Changes to a minibinder against a LexA repressor DNA-binding domain-containing protein

The target was a LexA repressor DNA-binding domain-containing protein from Hyphomicrobiales, or possibly one domain of it: MSQKSGTARPTGSHRFTQKQGQYLAFIHVYAHMFHQPPAEADMQRHFRVSPPSVHQMVLGLERDGLISRLPGVARSIAILVPPDELPILEWLNIDPS

The starting design was an 85-residue minibinder: QSLEEMLRGEQGLMTGLSILIEQLEEMEAAGPPTSPEAKERAKTIKEFAKAVFEEFEKRPEVLKKTPKSYQEKYKYYKEKYKDNQ

In silico complex, binder last:
Amino acid sequence: MSQKSGTARPTGSHRFTQKQGQYLAFIHVYAHMFHQPPAEADMQRHFRVSPPSVHQMVLGLERDGLISRLPGVARSIAILVPPDELPILEWLNIDPS
Amino acid sequence: QSLEEMLRGEQGLMTGLSILIEQLEEMEAAGPPTSPEAKERAKTIKEFAKAVFEEFEKRPEVLKKTPKSYQEKYKYYKEKYKDNQ
Repeated sequence: MSQKSGTARPTGSHRFTQKQGQYLAFIHVYAHMFHQPPAEADMQRHFRVSPPSVHQMVLGLERDGLISRLPGVARSIAILVPPDELPILEWLNIDPS
Repeated sequence: QSLEEMLRGEQGLMTGLSILIEQLEEMEAAGPPTSPEAKERAKTIKEFAKAVFEEFEKRPEVLKKTPKSYQEKYKYYKEKYKDNQ
């Protein structure tokens, strides 16, 4: 006896890793604070990671349909996930000095 | 959604301070803005700073939960931008 009737609808169309979720949350919060999306350098600075690491994350987010962007155009990231599905941006407790 | 709403929780306020300090340090290092885009960014960063300072004045115990370096930078930038009132 199959229990599959009508339950295919809630597949995770916006599933993302915990790390991806933090990047999405940062992009969202940054855009609301400053009225434009962050550059990759802003994410490098905030998350304390290398430029290649940020770029690979951005490419992964785009590949997974979580953001859109215009290649070669700074600050062109747009979030494709509804705001109410985003995690809360966590305090990283990283000493800047 | 207003800046005050985004800063309401402790995590939001501490995270907002960290992002503010990152932007203020970049702005100081870059020197006076020269393009219309840079001038608009500087304006929005200073407006965000005012909101963060006001929220920490209401909840100073949250500031004490941040690293000492953040507390020192908070004092520095708050004094530097007090004349933006």

Structures and outcomes alike were computed rather than measured, with shifts in binding reflecting how a structure prediction model rated each variant's interface.

The first round combined Q11N, in the binder's second helix, with S69K, in its fifth, and the pair was predicted to be neutral. Gln11 had only grazed the target loop from Ile88 to Trp91, whereas the shorter Asn11 rested against Ile88 and hydrogen-bonded to the backbone of Leu89. Ser69 had brushed the target's Asp95 and Pro96, and Lys69 brought a positive charge near its Arg48. A small gain may have offset a small repulsion, or neither may have mattered. The starting design was retained.

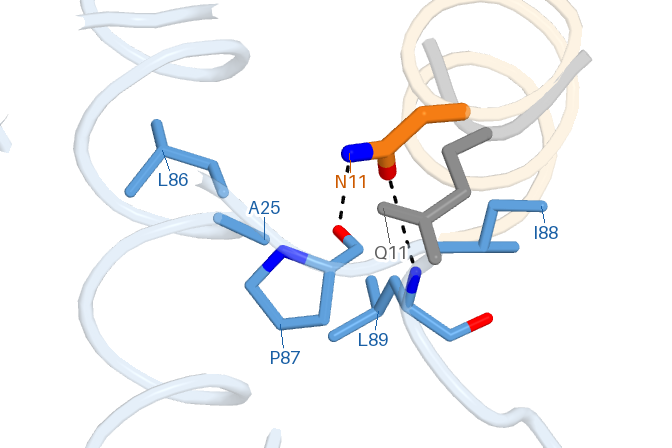
Q11N beside target residues Ala25 and Leu86 to Leu89, with the old side chain in gray, the new one in orange and the target's residues in blue. Each close-up shows one of several predicted models, with close polar atoms joined by dashes; the text counts only contacts that most of the models share.

Round two paired Q11N with S69E, and predicted affinity was again about unchanged. Asn11 still lay against the target's Ile88, while Glu69 found no steady partner. The binder shifted, taking its Met14 and Pro67 away from the target's Trp91 and bringing its Arg41 near the target's Arg45. With Asn11 present, neither charge at position 69 offered an advantage, and the starting design stayed.

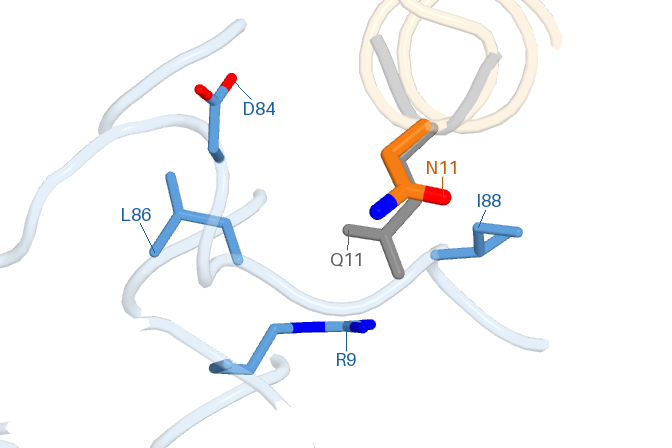
Q11N with target residues Arg9, Asp84, Leu86 and Ile88, the old binder superposed on the new pose.

In round three, R41D in the third helix and Y70W in the fifth were together computed to be unfavorable. Arg41 had hydrogen-bonded to the target's Tyr30, though close to its Arg75. Tyr70 had lain against the target's Trp91 and Pro96 and bonded to the backbone of Ile94. The variant could not be placed reliably, so its contacts were unknown. Aspartate lacks arginine's reach and tryptophan lacks tyrosine's hydroxyl, so either change could have cost a hydrogen bond. Both were dropped.

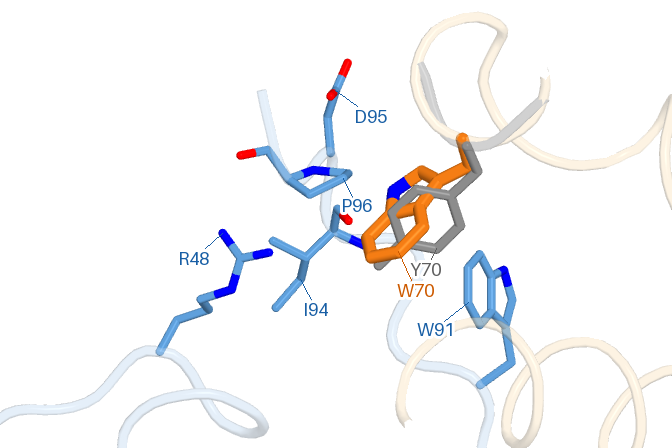
Y70W overlaid on the earlier pose, with target residues Arg48, Trp91, Ile94, Asp95 and Pro96.

Round four made M14T and E22Q, both in the second helix, and predicted affinity was far higher. Met14 had touched only the target's Trp91, while the compact, branched Thr14 met Ile88 as well. Glu22 had lain against the target's Arg45 and His46, hydrogen-bonding to the histidine, and Gln22 bonded to Arg48 instead. Elsewhere, the binder's Gln1 gained a hydrogen bond to the target's His28, and its Leu17 and Ile19 reached the target's Trp91 and Leu89, respectively. Such scattered gains suggested a better overall seating, which could not be credited to either change alone. This became the best design so far.

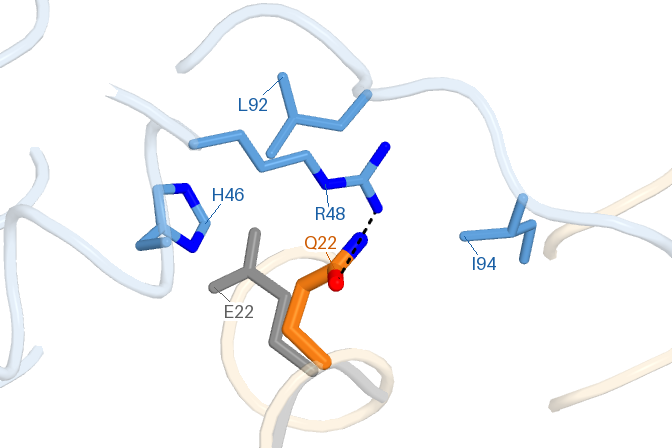
E22Q with target residues His46, Arg48, Leu92 and Ile94, the old binder superposed on the new pose.

Q11P and S18I followed in round five and were predicted to be beneficial. Pro11 kept a contact with the target's Ile88 but gave up the hydrogen bonds that Gln11 had by then made to the backbone of Leu86 and Pro87. Its place near the start of the helix probably made proline tolerable. Ser18 had touched only the target's Trp91, whereas Ile18 spanned Leu89, Trp91 and Leu92, although the binder's Leu17 left Trp91. A larger nonpolar side chain facing a hydrophobic loop was a plausible source of the gain, but it was not tested alone. Both changes were carried forward.

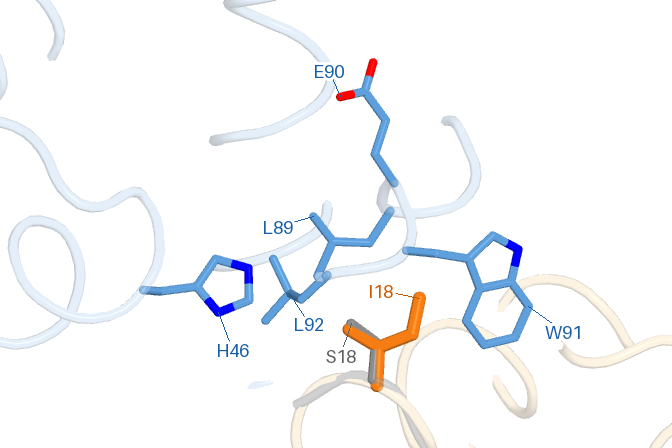
S18I among target residues His46, Leu89, Glu90, Trp91 and Leu92.

Round six tried T14I by itself, which was predicted to be harmless but no help. Isoleucine sat against the target's Ile88 and Trp91 just as threonine had, suggesting that the hydroxyl was dispensable and that extra hydrophobic bulk added little. Thr14 stayed.

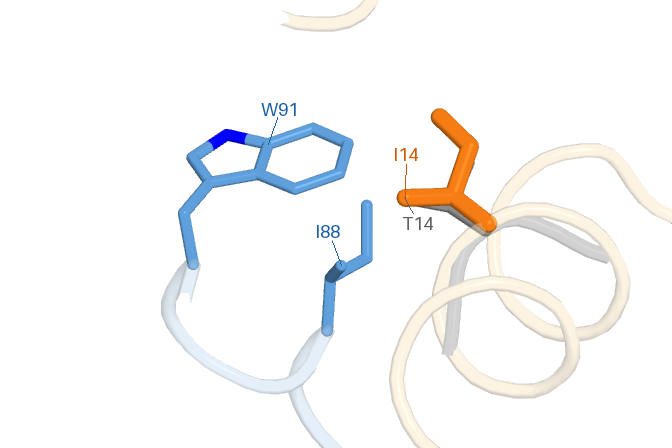
T14I next to target residues Ile88 and Trp91.

In round seven, M6F in the first helix came with S69E, and the variant was far inferior by the score. Phe6 kept methionine's contacts with the target's Val29 and His32 and added Met33. Glu69 traded serine's contact with the target's Ile94 for a salt bridge to Arg48. Both looked reasonable locally, but the binder moved. Its Ile19 and Gln23 gained contacts with the target's Phe34 and Tyr30, while its Pro11 and Thr14 came off Ile88 and its Gln1 lost the bond to His28. Those losses apparently outweighed the gains, and neither change was kept.

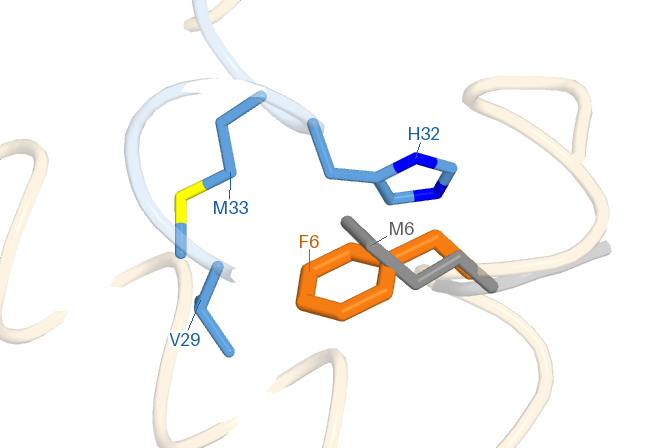
M6F with target residues Val29, His32 and Met33, the old binder superposed on the new pose.

Round eight put L20F and E26Y into the second helix, a combination predicted to be strongly deleterious. Leu20 had made only glancing contact with the target's Met33, as had Glu26 with its Arg45. No dependable arrangement of the complex emerged for the variant. Large rings may have crowded the interface or disturbed the binder's own packing, but the slight earlier contacts did not explain so large a drop. The pair was discarded.

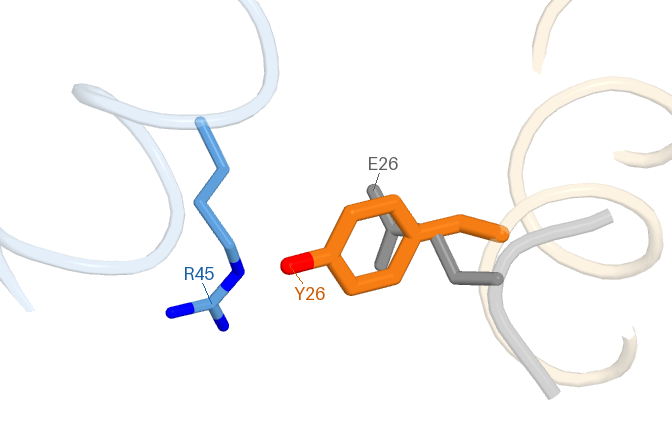
E26Y overlaid on the earlier pose, near target residue Arg45.

Round nine joined M6F to T14M, and predicted affinity was lower than for the best design so far. Phe6 touched the target's His28 in addition to Val29 and His32, and Met14 kept threonine's contacts with Ile88 and Trp91. The binder's Gln1, however, lost its hydrogen bonds to both of those histidines. The ring may have displaced the binder's amino terminus, though the two changes were not separated. Met6 and Thr14 remained.

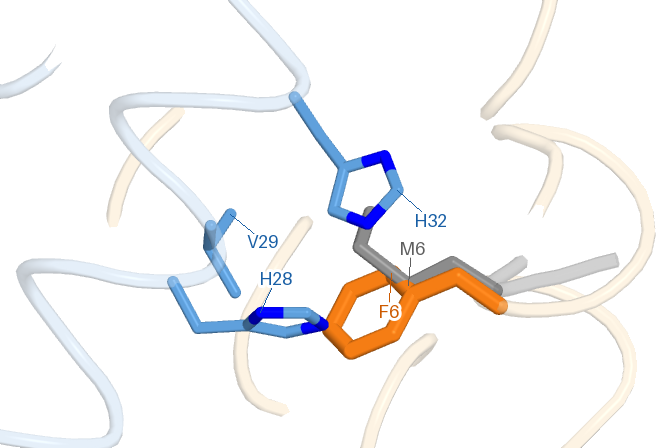
M6F beside target residues His28, Val29 and His32.

R41K and E72H, in round ten, were computed to be neutral. In the best design so far, Arg41 had touched the target's Phe34, hydrogen-bonded to Tyr30 and formed a salt bridge with Asp42, while lying near Arg45 and Arg75. Lys41 kept only the Phe34 contact and the proximity to Arg45. In the fifth helix, His72 reached the target's Pro96 where glutamate had had no stable partner, and the binder's Lys73 gained a bond to the backbone of the target's Asp95. Losses and gains may have balanced, and neither change was adopted.

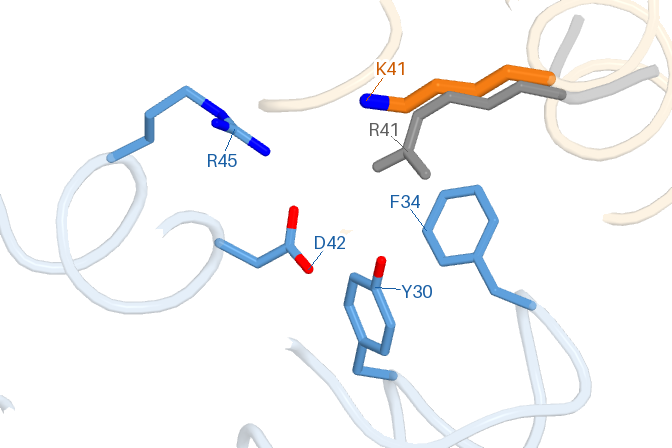
R41K among target residues Tyr30, Phe34, Asp42 and Arg45.

Round eleven altered two neighbors, T14N and T15M, and the result was about equal by the score. Asn14 held on to the target's Trp91 but not Ile88. Met15 picked up Ile88 and kept Val29 and Leu89, at the price of threonine's hydrogen bond to the Leu89 backbone. Other contacts came and went, with the binder's Leu17 regaining Trp91 and its Gln1 losing the target's His28. This looked like a redistribution of contacts, and both threonines stayed.

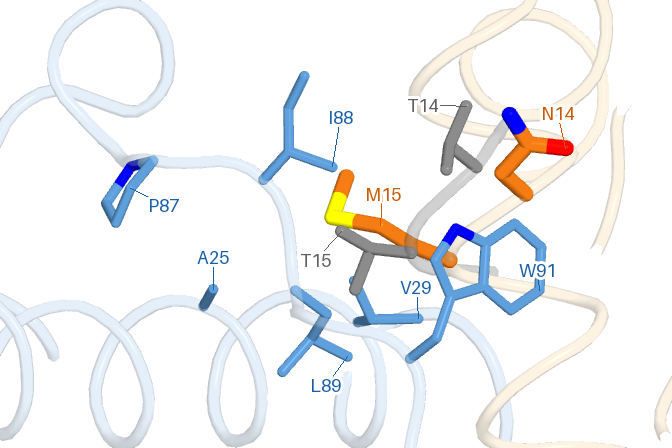
T15M and T14N with target residues Ala25, Val29, Pro87, Ile88, Leu89 and Trp91.

Round twelve made the single change I19F, in the middle of the second helix, and it was predicted to be helpful. Ile19 had already touched the target's Phe26, Val29, Met33 and Leu89, and Phe19 kept these while extending to Tyr30 and Phe34. The binder's Leu3 and Phe48 also settled against the target's His32, although its Ile18 lost Leu92. Here the gain belonged to one residue, most likely because a broad ring filled this aromatic, hydrophobic patch more completely than isoleucine had. Phe19 was carried forward.

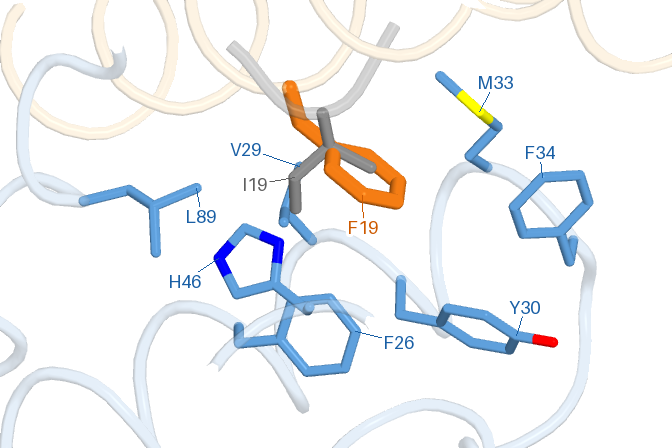
I19F among target residues Phe26, Val29, Tyr30, Met33, Phe34, His46 and Leu89.

In round thirteen, Q22E and the third-helix change T44N were computed to be favorable. Gln22 had by then been hydrogen-bonding to the target's His46 and touching Leu92, and Glu22 did both while also packing against the histidine. Asn44 met the target's Phe34 as threonine had. The binder's Ile18 regained Leu92 and its Lys73 bonded to the backbone of the target's Asp95, while Phe19 slipped off Leu89. Glutamate had thus been removed in one favorable pair and restored in another, so either its value depended on context or the accompanying changes mattered more. This variant became the best design so far.

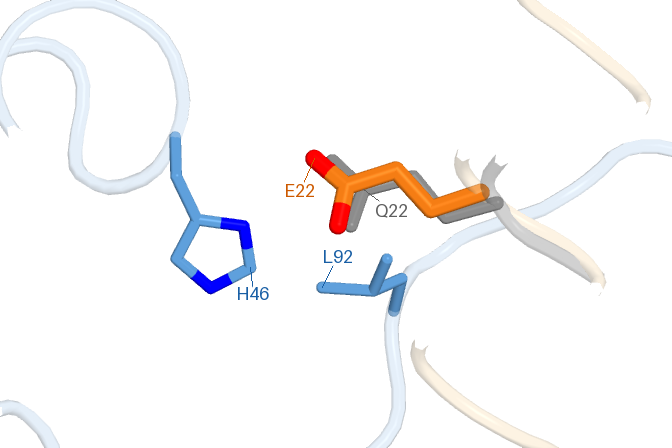
Q22E beside target residues His46 and Leu92.

Round fourteen introduced F19N and E22N, and predicted affinity was far lower. Phe19 had covered the target's hydrophobic patch from Phe26 to Phe34, and Glu22 had engaged its His46 and Leu92. The model found no convincing placement for the variant. A small polar amide would be a poor substitute for a ring on that patch, although shortening the side chain at position 22 may also have contributed. Both changes were rejected.

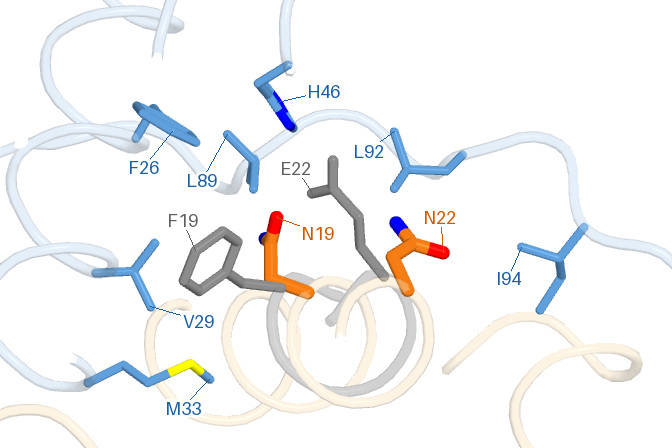
F19N and E22N overlaid on the earlier pose, with target residues Phe26, Val29, Met33, His46, Leu89, Leu92 and Ile94.

Round fifteen applied M6F and T14M to the updated design, where they were predicted to be neutral. Phe6 touched the target's His28, Val29 and His32, all of which Met6 had reached by this stage, and Met14 matched threonine's contacts with Ile88 and Trp91. The binder's Ile18 lost the target's Glu90, and its Lys73 lost the bond to Asp95. Unlike in round nine, the binder's Gln1 gave up no hydrogen bonds, which may be why the same pair was tolerated. It was not kept.

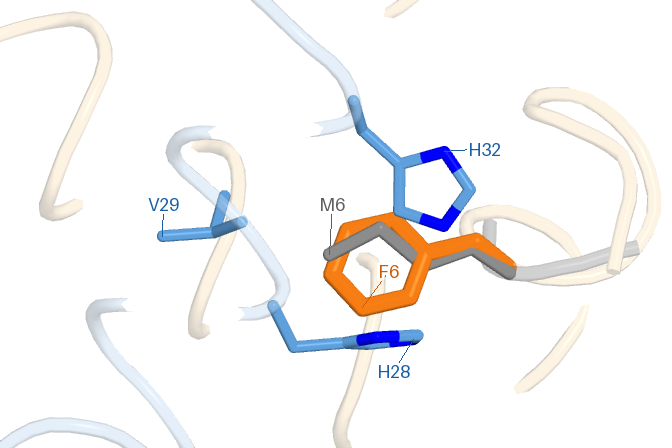
M6F with target residues His28, Val29 and His32.

Round sixteen combined T14M with E40I, in the third helix, and predicted affinity hardly moved. Met14 again lay where threonine had, against the target's Ile88 and Trp91, and position 40 made no lasting contact as either residue. The tolerance of methionine here cautioned against crediting round four to M14T alone. Neither change was taken up.

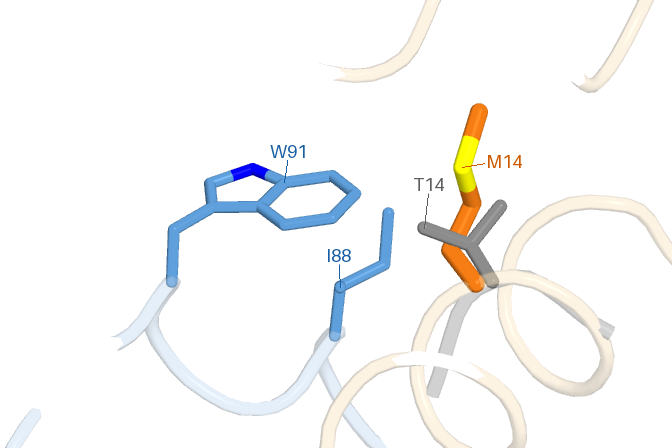
T14M next to target residues Ile88 and Trp91.

The best design overall came from round thirteen. It differed from the start by Q11P, M14T, S18I, I19F and T44N, was far superior by the score and had a confidently predicted interface.

Its sequence was: QSLEEMLRGEPGLTTGLIFLIEQLEEMEAAGPPTSPEAKERAKNIKEFAKAVFEEFEKRPEVLKKTPKSYQEKYKYYKEKYKDNQ

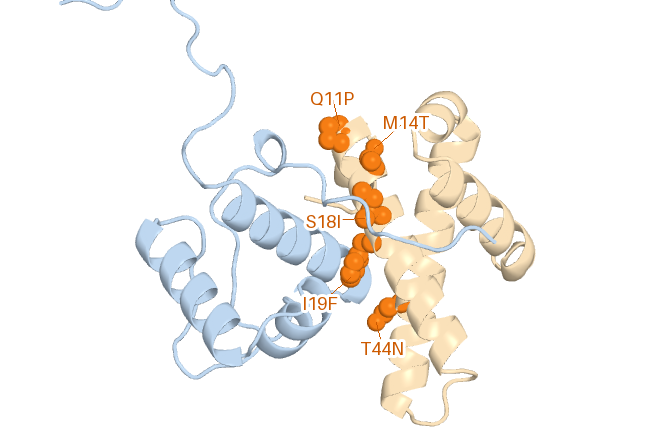
The whole final complex, with the target in pale blue, the binder in pale orange and the side chains that differ from the start as orange spheres.

Taken together, the predictions favored a binder whose second helix bridged two hydrophobic surfaces of the target, the helix from Phe26 to Phe34 and the loop from Ile88 to Leu92. The clearest preference was for an aromatic ring at binder position 19, with Leu20, Gln23, Arg41, Asn44, Ile45 and Phe48 gathered around the target's Met33 and Phe34. Against the loop, the favored design used a branched hydrophobic residue at 18, proline at 11 and threonine at 15, while position 14 accepted several side chains. Binder position 22 suited a polar residue long enough to hydrogen-bond to the target's His46. At the edges, the binder's Gln1 and Met6 lay by the target's His28 and His32, and its Tyr70 against Trp91 and Ile94.

The predictions disfavored asparagines at 19 and 22, aromatic rings at 20 and 26, and aspartate at 41 with tryptophan at 70, each tested only as a pair. Phenylalanine at 6 and a charge at 69 never appeared in an improved variant, and a new local contact, even a salt bridge, brought no predicted benefit when the binder also lost its hold on the target's Ile88 and His28.